Substitutions in a minibinder against a bacterial DUF177 protein

The target is a DUF177 domain-containing protein from bacteria.

Target sequence: MKLLSPYLIKFSGLREGMHIYNYELGNKFFKNFDYYDFLDAKLFAKLELEKQSTLLNLKFTFYGEIEVQCDVSMENFTLDMKTDHSVVVKFKDDIISTDDKVIFLPAASHSIDVSHLIYESIILAVPQKKVHPGIENGSLKSDIVKKLEALKPKKNFKEKTDPRWDKLKDLL

Starting binder sequence: SEELAKIKKEQLETMFKLKRILYQLVMRGADPKVIEELEEIIKELNEIIIEFRGIMKEVYRNQ

The two are predicted to dock like this:
Amino acid sequence: MKLLSPYLIKFSGLREGMHIYNYELGNKFFKNFDYYDFLDAKLFAKLELEKQSTLLNLKFTFYGEIEVQCDVSMENFTLDMKTDHSVVVKFKDDIISTDDKVIFLPAASHSIDVSHLIYESIILAVPQKKVHPGIENGSLKSDIVKKLEALKPKKNFKEKTDPRWDKLKDLL
Amino acid sequence: SEELAKIKKEQLETMFKLKRILYQLVMRGADPKVIEELEEIIKELNEIIIEFRGIMKEVYRNQ
């Protein structure tokens, strides 16, 4: 796992209370994760880190715009993004969290890399099917929409086909 | 098509959960063998997600 230095927060030297960090997230940030689905990205993250005596509260707010390709028409369009995510960081040597809202670090920890938290929160907020707004309201390229609807639905993918998921459960 | 999007989101959620577990294991100096096994599972899941995305694109554009 690779850590990104600009996103490393050295919390041990911070006073208790609220600390604010701001990040600009362009194409360079997402290339670090080998993520190329954004044709362009102009995103911002605000982290509100509350340092308490025994834990950290992290509250992320994300906003901005991404340029993506429509999954239906293949046209490029801009999508507004706004989402948030919260994580509690606790310090204990013998626990691993499987909860996406809690991280356990060793008791002697002094820093945390937030780059993966930022990246993953944004990717999960991107609509998995991206459709140009004109197509959704039926006003743009209506003959293309009608042709596509005449082809629906063909297949059902609700079943998993890969047994490797069982190996995954053995690790948890 | 809604089912495909839901499946992809679930795959991503699972992969990111595993990456979060990996981070915690790395930070505590877990057995390198355990770390390597988890890294391989994450890599295989990522390959599945990439293949699934290709299938989704074919389905959406042939509808």
């Amino acid at each position: 796992m690779k850590l990104l230095s600009p996103y490393l927060i050295k919390f041990s030297g911070l006073r208790e209370g609220m600390h604010i960090y701001n990040y600009e997230l362009g194409n360079k940030f997402f290339k670090n994760f080998d993520y190329y689905d954004f044709l362009d990205a102009k995103l911002f993250a605000k982290l509100e880190l509350e340092k308490q005596s025994t834990l950290l509260n992290l509250k992320f707010t994300f906003y901005g715009e991404i340029e993506v390709q429509c999954d239906v028409s293949m046209e490029n369009f801009t999508l507004d993004m706004k989402t948030d995510h919260s994580v509690v960081v606790k310090f204990k040597d013998d626990i691993i969290s499987t909860d996406d809202k809690v991280i356990f670090l060793p008791a002697a920890s002094h820093s945390i890399d937030v780059s993966h938290l930022i990246y993953e929160s944004i990717i999960l907020a991107v609509p998995q099917k991206k459709v140009h707004p004109g197509i959704e309201n039926g006003s743009l390229k209506s003959d293309i929409v009608k042709k596509l609807e005449a082809l629906k639905p063909k297949k059902n993918f609700k079943e998993k086909t890969d047994p490797r998921w069982d190996k995954l459960k053995d690790l948890l | 098509s809604e089912e495909l999007a839901k499946i992809k989101k679930e795959q991503l959620e699972t992969m990111f959960k595993l990456k979060r577990i990996l981070y915690q294991l790395v930070m505590r100096g877990a057995d390198p063998k355990v770390i390597e096994e988890l890294e391989e599972i994450i890599k295989e899941l990522n390959e599945i997600i990439i293949e699934f995305r290709g299938i989704m694109k074919e389905v959406y554009r042939n509808q």

Every structure and every effect on binding described here is a computed estimate, and none has been measured.

Step 1. Changing the binder's glutamine 63 to aspartate leaves the ranking about level with the starting design, which is the first template. Gln63, in the loop that ends the binder, only grazes the target's Leu148, and the aspartate finds no lasting partner. The binder's Arg61 also loses its hydrogen bond to the target's Gln69, at no evident cost. The template stays.

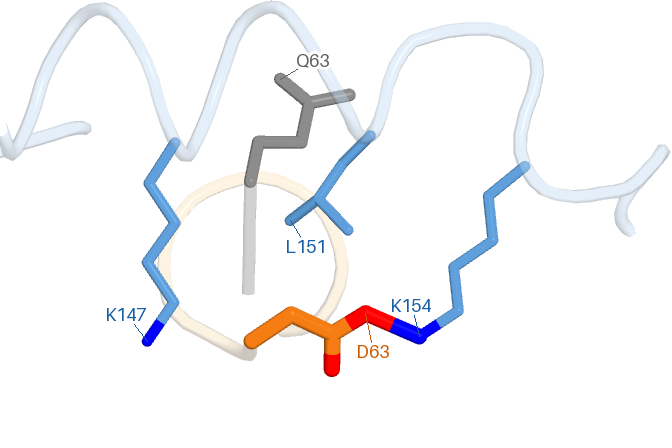
Glutamine 63 to aspartate, with the old side chain in gray, the new one in orange, and the target's Lys147, Leu151 and Lys154 in blue. Each close-up shows one of several predicted models, with close polar atoms joined by dashes; the text goes by what most predictions agree on, which may be fewer bonds.

Step 2. With isoleucine 55 to phenylalanine, the design ranks about the same. Ile55, on the binder's second helix, rests against the target's Phe157. The larger ring might seem a natural partner for another aromatic, but the binder repositions and the contact disappears. That contact probably contributes little, and the substitution is dropped.

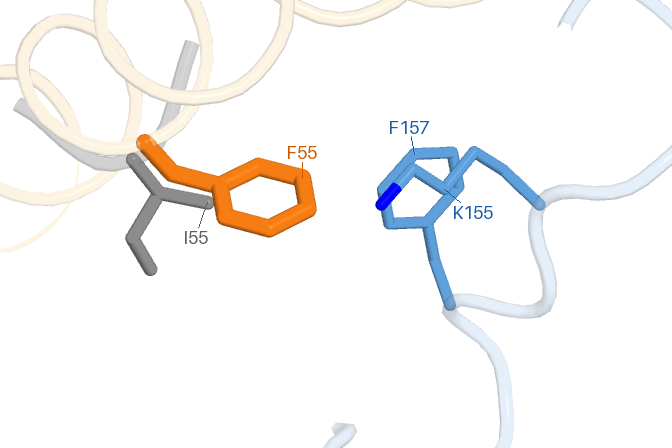
Isoleucine 55 to phenylalanine, shown with the target's Lys155 and Phe157.

Step 3. Isoleucine 21 to phenylalanine, glutamine 24 to glutamate and glutamine 63 to alanine together rank far lower. On the first helix, Phe21 keeps the isoleucine's contact with the target's Ile96. Glu24 retains the glutamine's hydrogen bonds to the backbone of the target's Ser97 and Phe104, but leaves Ile96 as the binder moves. Ala63 makes no lasting contact. Placing a negative charge beside an aspartate-rich target loop may be costly, though no single substitution can be blamed. None is kept.

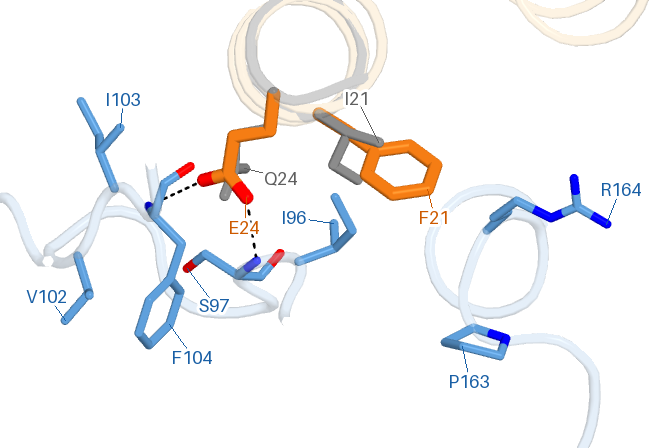
Glutamine 24 to glutamate and isoleucine 21 to phenylalanine, with the target's Ile96, Ser97, Ile103 and Phe104.

Step 4. Lysine 19 to tyrosine makes no real difference to the ranking. Lys19, on the first helix, brushes the target's Met1 and Glu120, whereas the tyrosine lies against His116. The binder settles differently, and its Leu12, Arg20 and Glu39 pick up contacts with the target's Ile123, Asp100 and Met1, respectively. Added contacts do not guarantee a higher rank, and the template is unchanged.

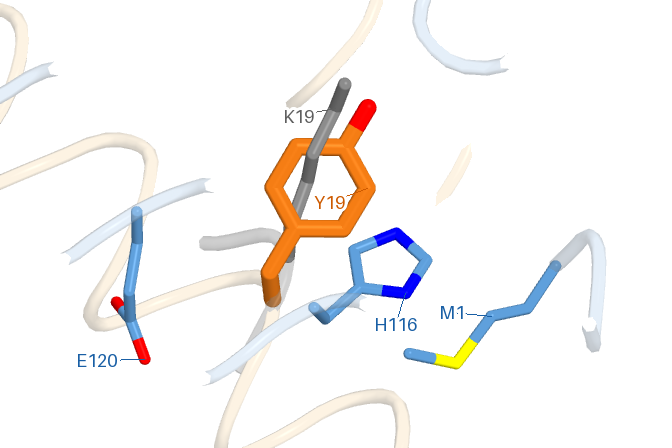
Lysine 19 to tyrosine, beside the target's Met1, His116 and Glu120.

Step 5. Arginine 28 to threonine ranks lower. From the first helix, Arg28 stretches along the target's Asp94 and Ile96 and hydrogen-bonds to the backbone of Asp93 and Ile95. The short threonine gives these up and touches Pro106. The binder shifts, separating its Ile21 from the target's Ile96 and its Arg61 from Gln69. Arginine's reach probably helps hold the helix against this loop, and the template keeps it.

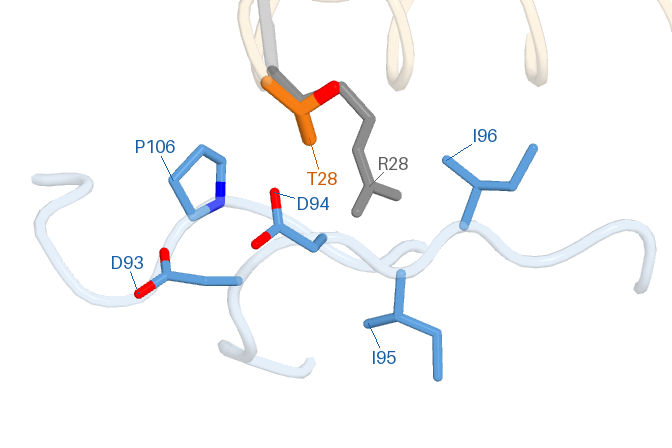
Arginine 28 to threonine, with the target's Asp93 through Ile96 and Pro106.

Step 6. Combining lysine 8 to histidine, valine 34 to threonine and glutamate 47 to lysine gives a design that ranks higher. Lys8, early in the first helix, touches the target's Gln128 but sits near the like charge of Lys130. The mostly neutral histidine eases that repulsion and adds a hydrogen bond to Gln128. Positions 34 and 47, on the second helix, have no stable partner before or after. In the adjusted complex, the binder's Arg53 gains a salt bridge to the target's Asp71 and a hydrogen bond to the Gln128 backbone. His8 offers the most visible explanation, but it is not tested alone. All three enter the template.

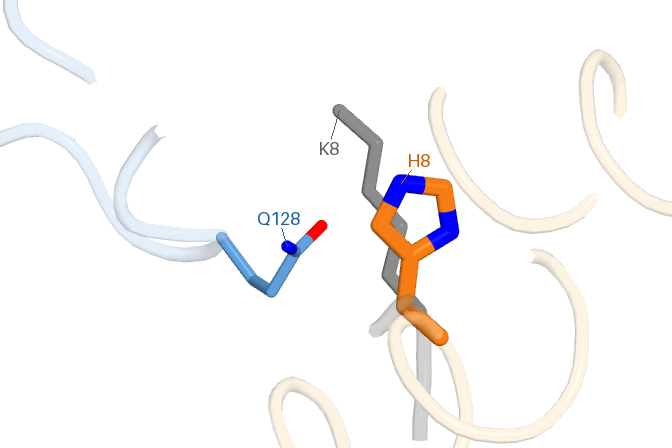
Lysine 8 to histidine, next to the target's Gln128.

Step 7. Alanine 5 to proline ranks higher and becomes part of the template. Near the start of the first helix, the alanine only skims the target's Gln128, while the proline ring sits against Lys129. The binder's Tyr23 also recovers a contact with the target's Leu105 that lapsed in step 6. Proline usually disrupts the middle of a helix but is well tolerated in its first turn, where it may stiffen the backbone while offering a small nonpolar surface.

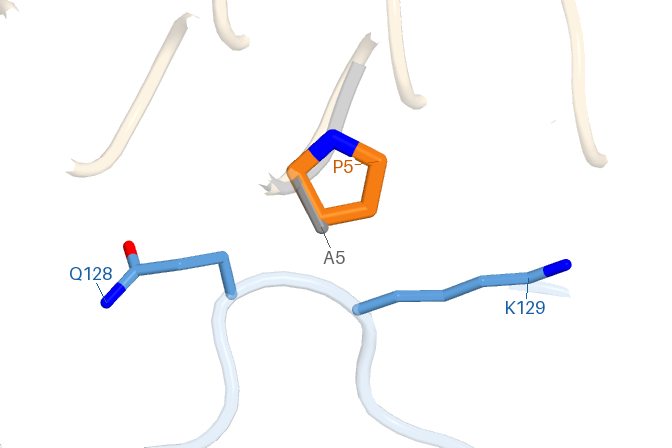
Alanine 5 to proline, with the target's Gln128 and Lys129.

Step 8. The design with lysine 17 to glutamate ranks far lower. Lys17, midway along the first helix, leans on the target's Thr98, which the glutamate hardly reaches. The binder moves, and its Arg20 and Tyr23 lose the target's Leu117 and Met1. Because Thr98 is followed by Asp99 and Asp100, the likely problem is a negative charge facing an acidic loop. Lysine stays.

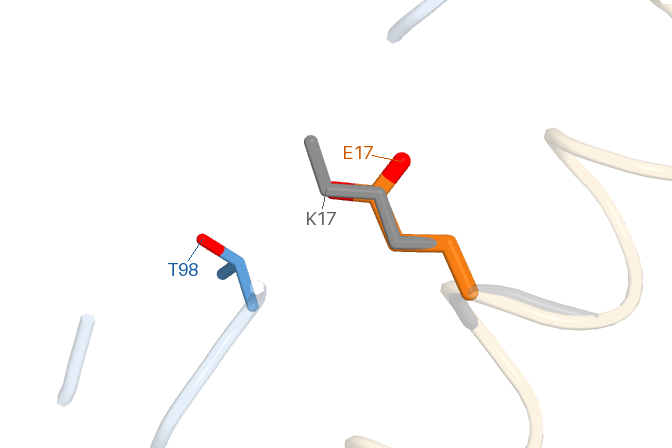
Lysine 17 to glutamate, near the target's Thr98.

Step 9. Isoleucine 7 to arginine, arginine 20 to threonine and isoleucine 48 to threonine, made together, rank lower. Positions 7 and 48 have at most glancing contacts either way. Arg20, on the first helix, forms a salt bridge with the target's Glu120, hydrogen-bonds to the Asp100 backbone, and touches Ile103 and Leu117. Thr20 keeps Ile103 and finds a hydrogen bond to His116, but cannot supply the charge. The binder's Phe16 also slips off the target's Tyr119 and Ile123. Losing Arg20 is a plausible cause, although this step does not isolate it. The set is discarded.

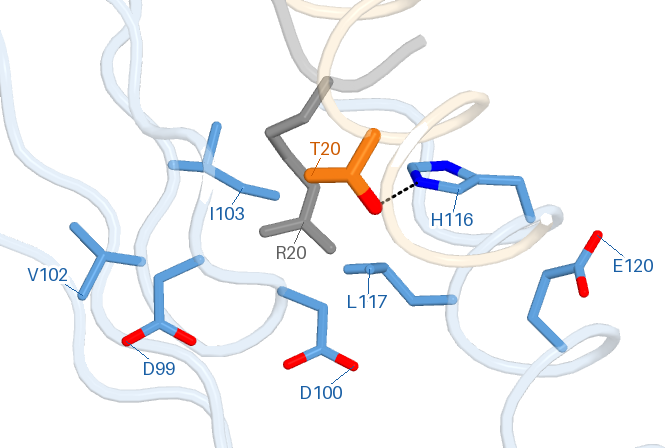
Arginine 20 to threonine, among the target's Asp100, Ile103, His116, Leu117 and Glu120.

Step 10. Replacing tyrosine 60 with glutamine ranks lower than the template. Late in the second helix, the tyrosine spans the target's Asp71 and Lys129, while glutamine touches only Asp71. The binder shifts, and its Arg53 loses the salt bridge and hydrogen bond gained in step 6. The broad ring seems to steady this end of the interface, so it is retained.

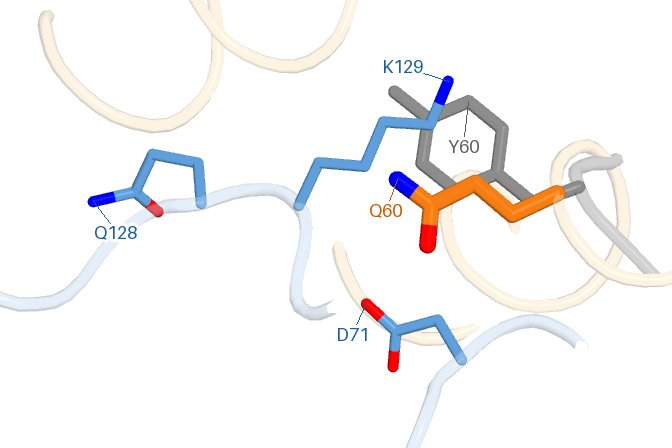
Tyrosine 60 to glutamine, with the target's Asp71, Gln128 and Lys129.

Step 11. Phenylalanine 52 to glutamine ranks level with the template. Phe52, on the second helix, has no consistent partner on the target, and the glutamine merely grazes Asp162. The binder's His8 and Leu12 gain contacts with the target's Tyr35 without lifting the rank. The substitution is not carried forward.

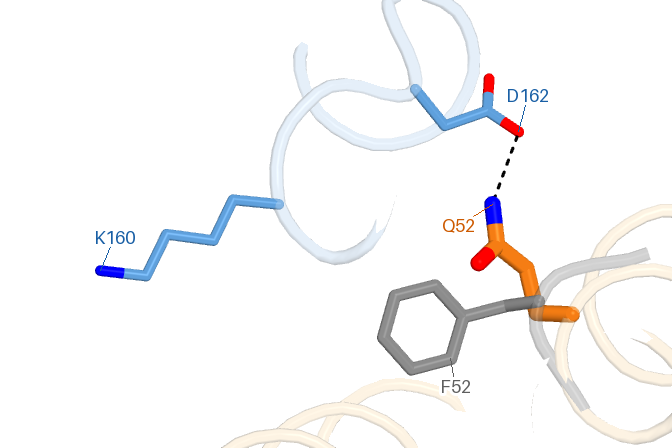
Phenylalanine 52 to glutamine, near the target's Lys160 and Asp162.

Step 12. A design carrying threonine 14 to valine, leucine 18 to tyrosine and glutamine 24 to phenylalanine ranks lower. All three lie on the first helix. Val14 loses the threonine's contact with the target's Trp165, and Tyr18 gains one with Leu168. Phe24 lies against the target's Asp93 and Phe104 through Pro106, but its ring cannot make the glutamine's hydrogen bonds to the Ser97 and Phe104 backbone. Nearby, the binder's Leu25 leaves the target's Ile96. New nonpolar contact may be a poor trade for those bonds, though the other substitutions could share the blame. The template stands.

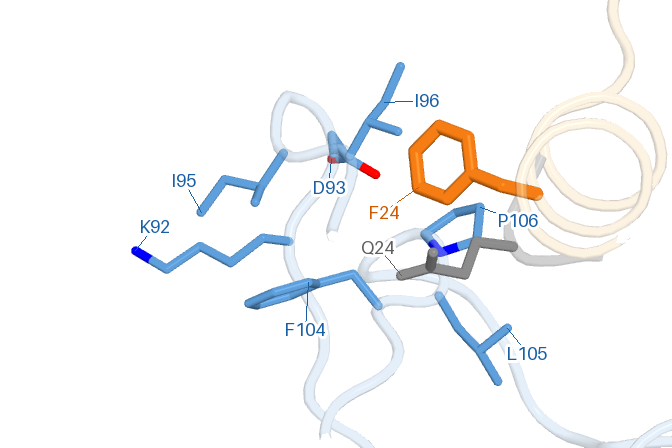
Glutamine 24 to phenylalanine, with the target's Asp93, Ile96, Phe104, Leu105 and Pro106.

Step 13. The ranking holds about steady with glutamate 3 to tyrosine. Neither side chain, near the binder's amino terminus, engages the target in a lasting way. The binder moves and its Arg28 loses a hydrogen bond to the backbone of the target's Lys92, with no apparent penalty. Glutamate remains.

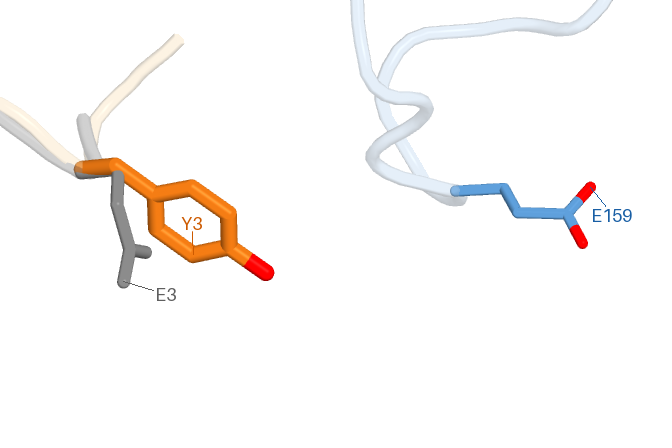
Glutamate 3 to tyrosine, shown with the target's Glu159.

Step 14. Glutamate 10 to methionine ranks neither higher nor lower. This first-helix position has no regular target contact with either residue, although the binder's placement changes. A more hydrophobic side chain presumably offers little without a surface to cover, and it is not adopted.

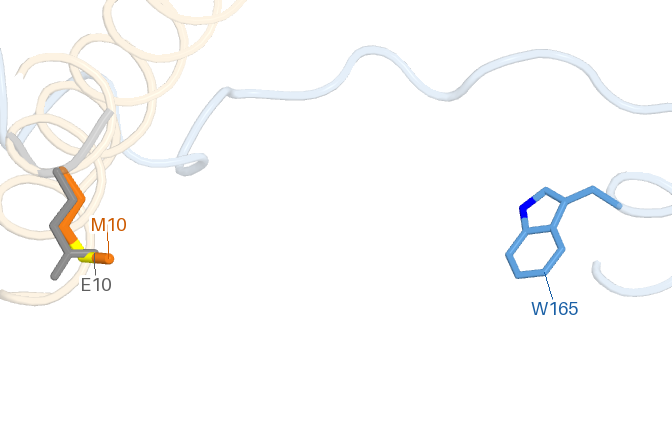
Glutamate 10 to methionine, shown with the target's Trp165.

Step 15. With lysine 17 to arginine, the design ranks about the same. Like the glutamate of step 8, the arginine makes only faint contact with the target's Thr98, yet here nothing is lost in rank. The comparison suggests that charge matters more at this position than close contact with Thr98. The template keeps its lysine.

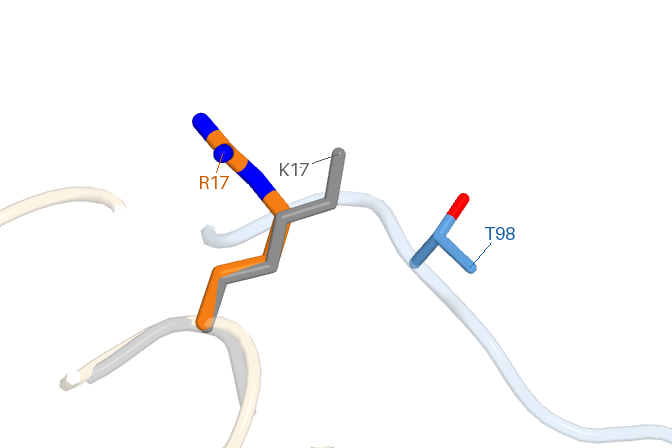
Lysine 17 to arginine, near the target's Thr98.

Step 16. Lysine 19 to methionine ranks higher. Where the lysine only brushes the target's Met1 and Glu120, methionine nestles against Phe33 and Tyr119. The binder's Arg20 rearranges too, leaving the target's Leu117, touching Asp100 and hydrogen-bonding to the Thr98 backbone. A flexible, uncharged sulfur-containing chain suits aromatic faces. Tyrosine in step 4 met His116 instead and brought no gain, so the fit to this aromatic pair probably matters more than removing the charge. Met19 joins the template.

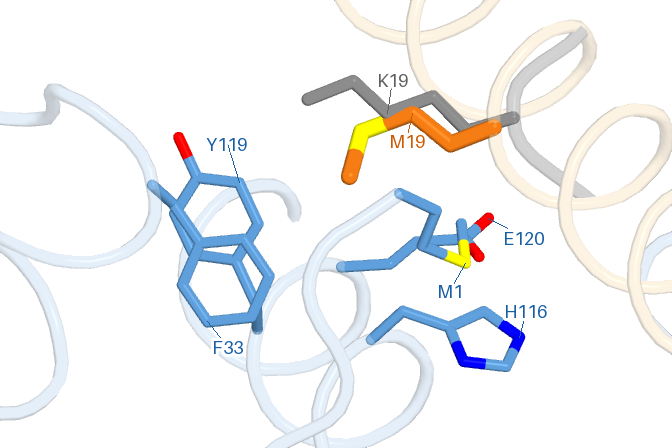
Lysine 19 to methionine, with the target's Met1, Phe33, His116, Tyr119 and Glu120.

Step 17. Glutamine 24 to isoleucine, methionine 27 to isoleucine and asparagine 46 to histidine rank lower as a group. Ile24 forfeits the glutamine's backbone hydrogen bonds and only skims the target's Ile96 and Ile103 through Leu105. A turn further along, Ile27 trades the target's Leu105 for Pro106, while His46 on the second helix firms up a faint contact with Asp34. The binder's Lys17 and Ile21 also part from the target's Thr98 and Ile96. Every design that replaces Gln24 ranks lower, which points to its importance, but each carries other substitutions too. These three are left out.

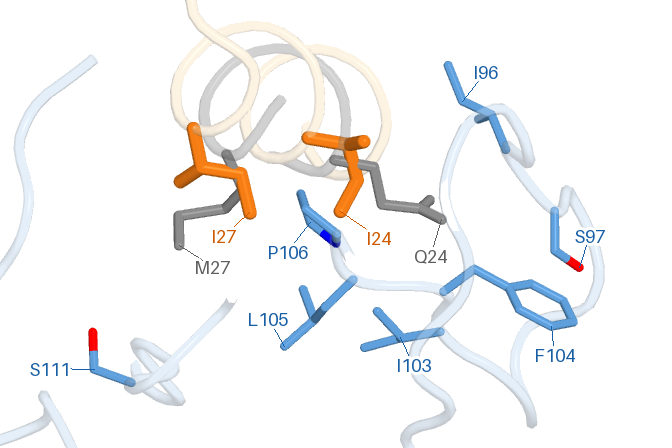
Glutamine 24 to isoleucine and methionine 27 to isoleucine, with the target's Ile96, Ser97 and Ile103 through Pro106.

Step 18. Arginine 20 to glutamine ranks far lower and is not kept. The arginine bridges the target's acidic loop, at Thr98 and Asp100, and the helix bearing Glu120. The shorter, neutral glutamine hydrogen-bonds to Glu120 but loses both the salt bridge and the loop. The binder's Lys17 comes away from the target's Thr98, and its Met19 from Phe33 and Tyr119. Together with step 9, this suggests that arginine's length and charge also hold its neighbors in place.

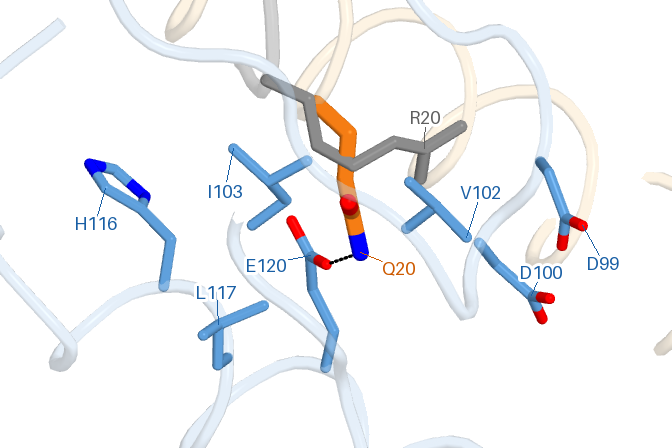
Arginine 20 to glutamine, among the target's Asp99, Asp100, Ile103, His116 and Glu120.

The best design overall is the template from step 16, which ranks far higher than the start and has a confidently predicted interface. It carries alanine 5 to proline, lysine 8 to histidine, lysine 19 to methionine, valine 34 to threonine and glutamate 47 to lysine.

Final binder sequence: SEELPKIHKEQLETMFKLMRILYQLVMRGADPKTIEELEEIIKELNKIIIEFRGIMKEVYRNQ

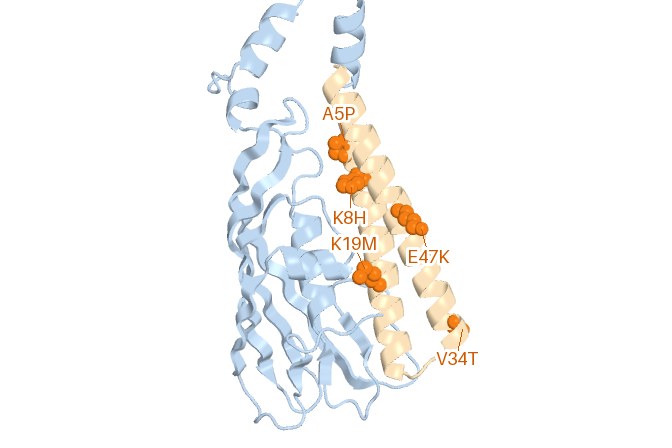
The whole final complex, with the target in pale blue, the binder in pale orange, and side chains that differ from the start as orange spheres.

For this target, the predictions favor an interface carried mainly by the binder's first helix. They call for arginine at position 20 to pair with the target's Glu120, and a positive residue at 17 facing the acidic loop. Position 19 does best with a flexible nonpolar chain against the target's Phe33 and Tyr119. Glutamine appears to suit 24, where it bonds to the target's backbone, and the long arginine suits 28, beside Ile96. The binder's Phe16 covers the target's Tyr119, Ile123 and Leu124, and its Tyr23 covers Met1, Leu105 and Ile112, though neither is ever substituted.

At the edge formed by the target's Gln128 and Lys129, the predictions favor proline at binder position 5, tyrosine at 60 and, less certainly, histidine at 8. On the second helix, Arg53 and Lys57 complement the target's Asp37, with Arg53 also reaching Asp71. The changes to avoid are a negative charge near the acidic loop, shorter neutral residues at 20, 28 or 60, and probably nonpolar replacements for Gln24. The substitutions tried alone at positions 3, 10, 52, 55 and 63 make little difference to predicted binding.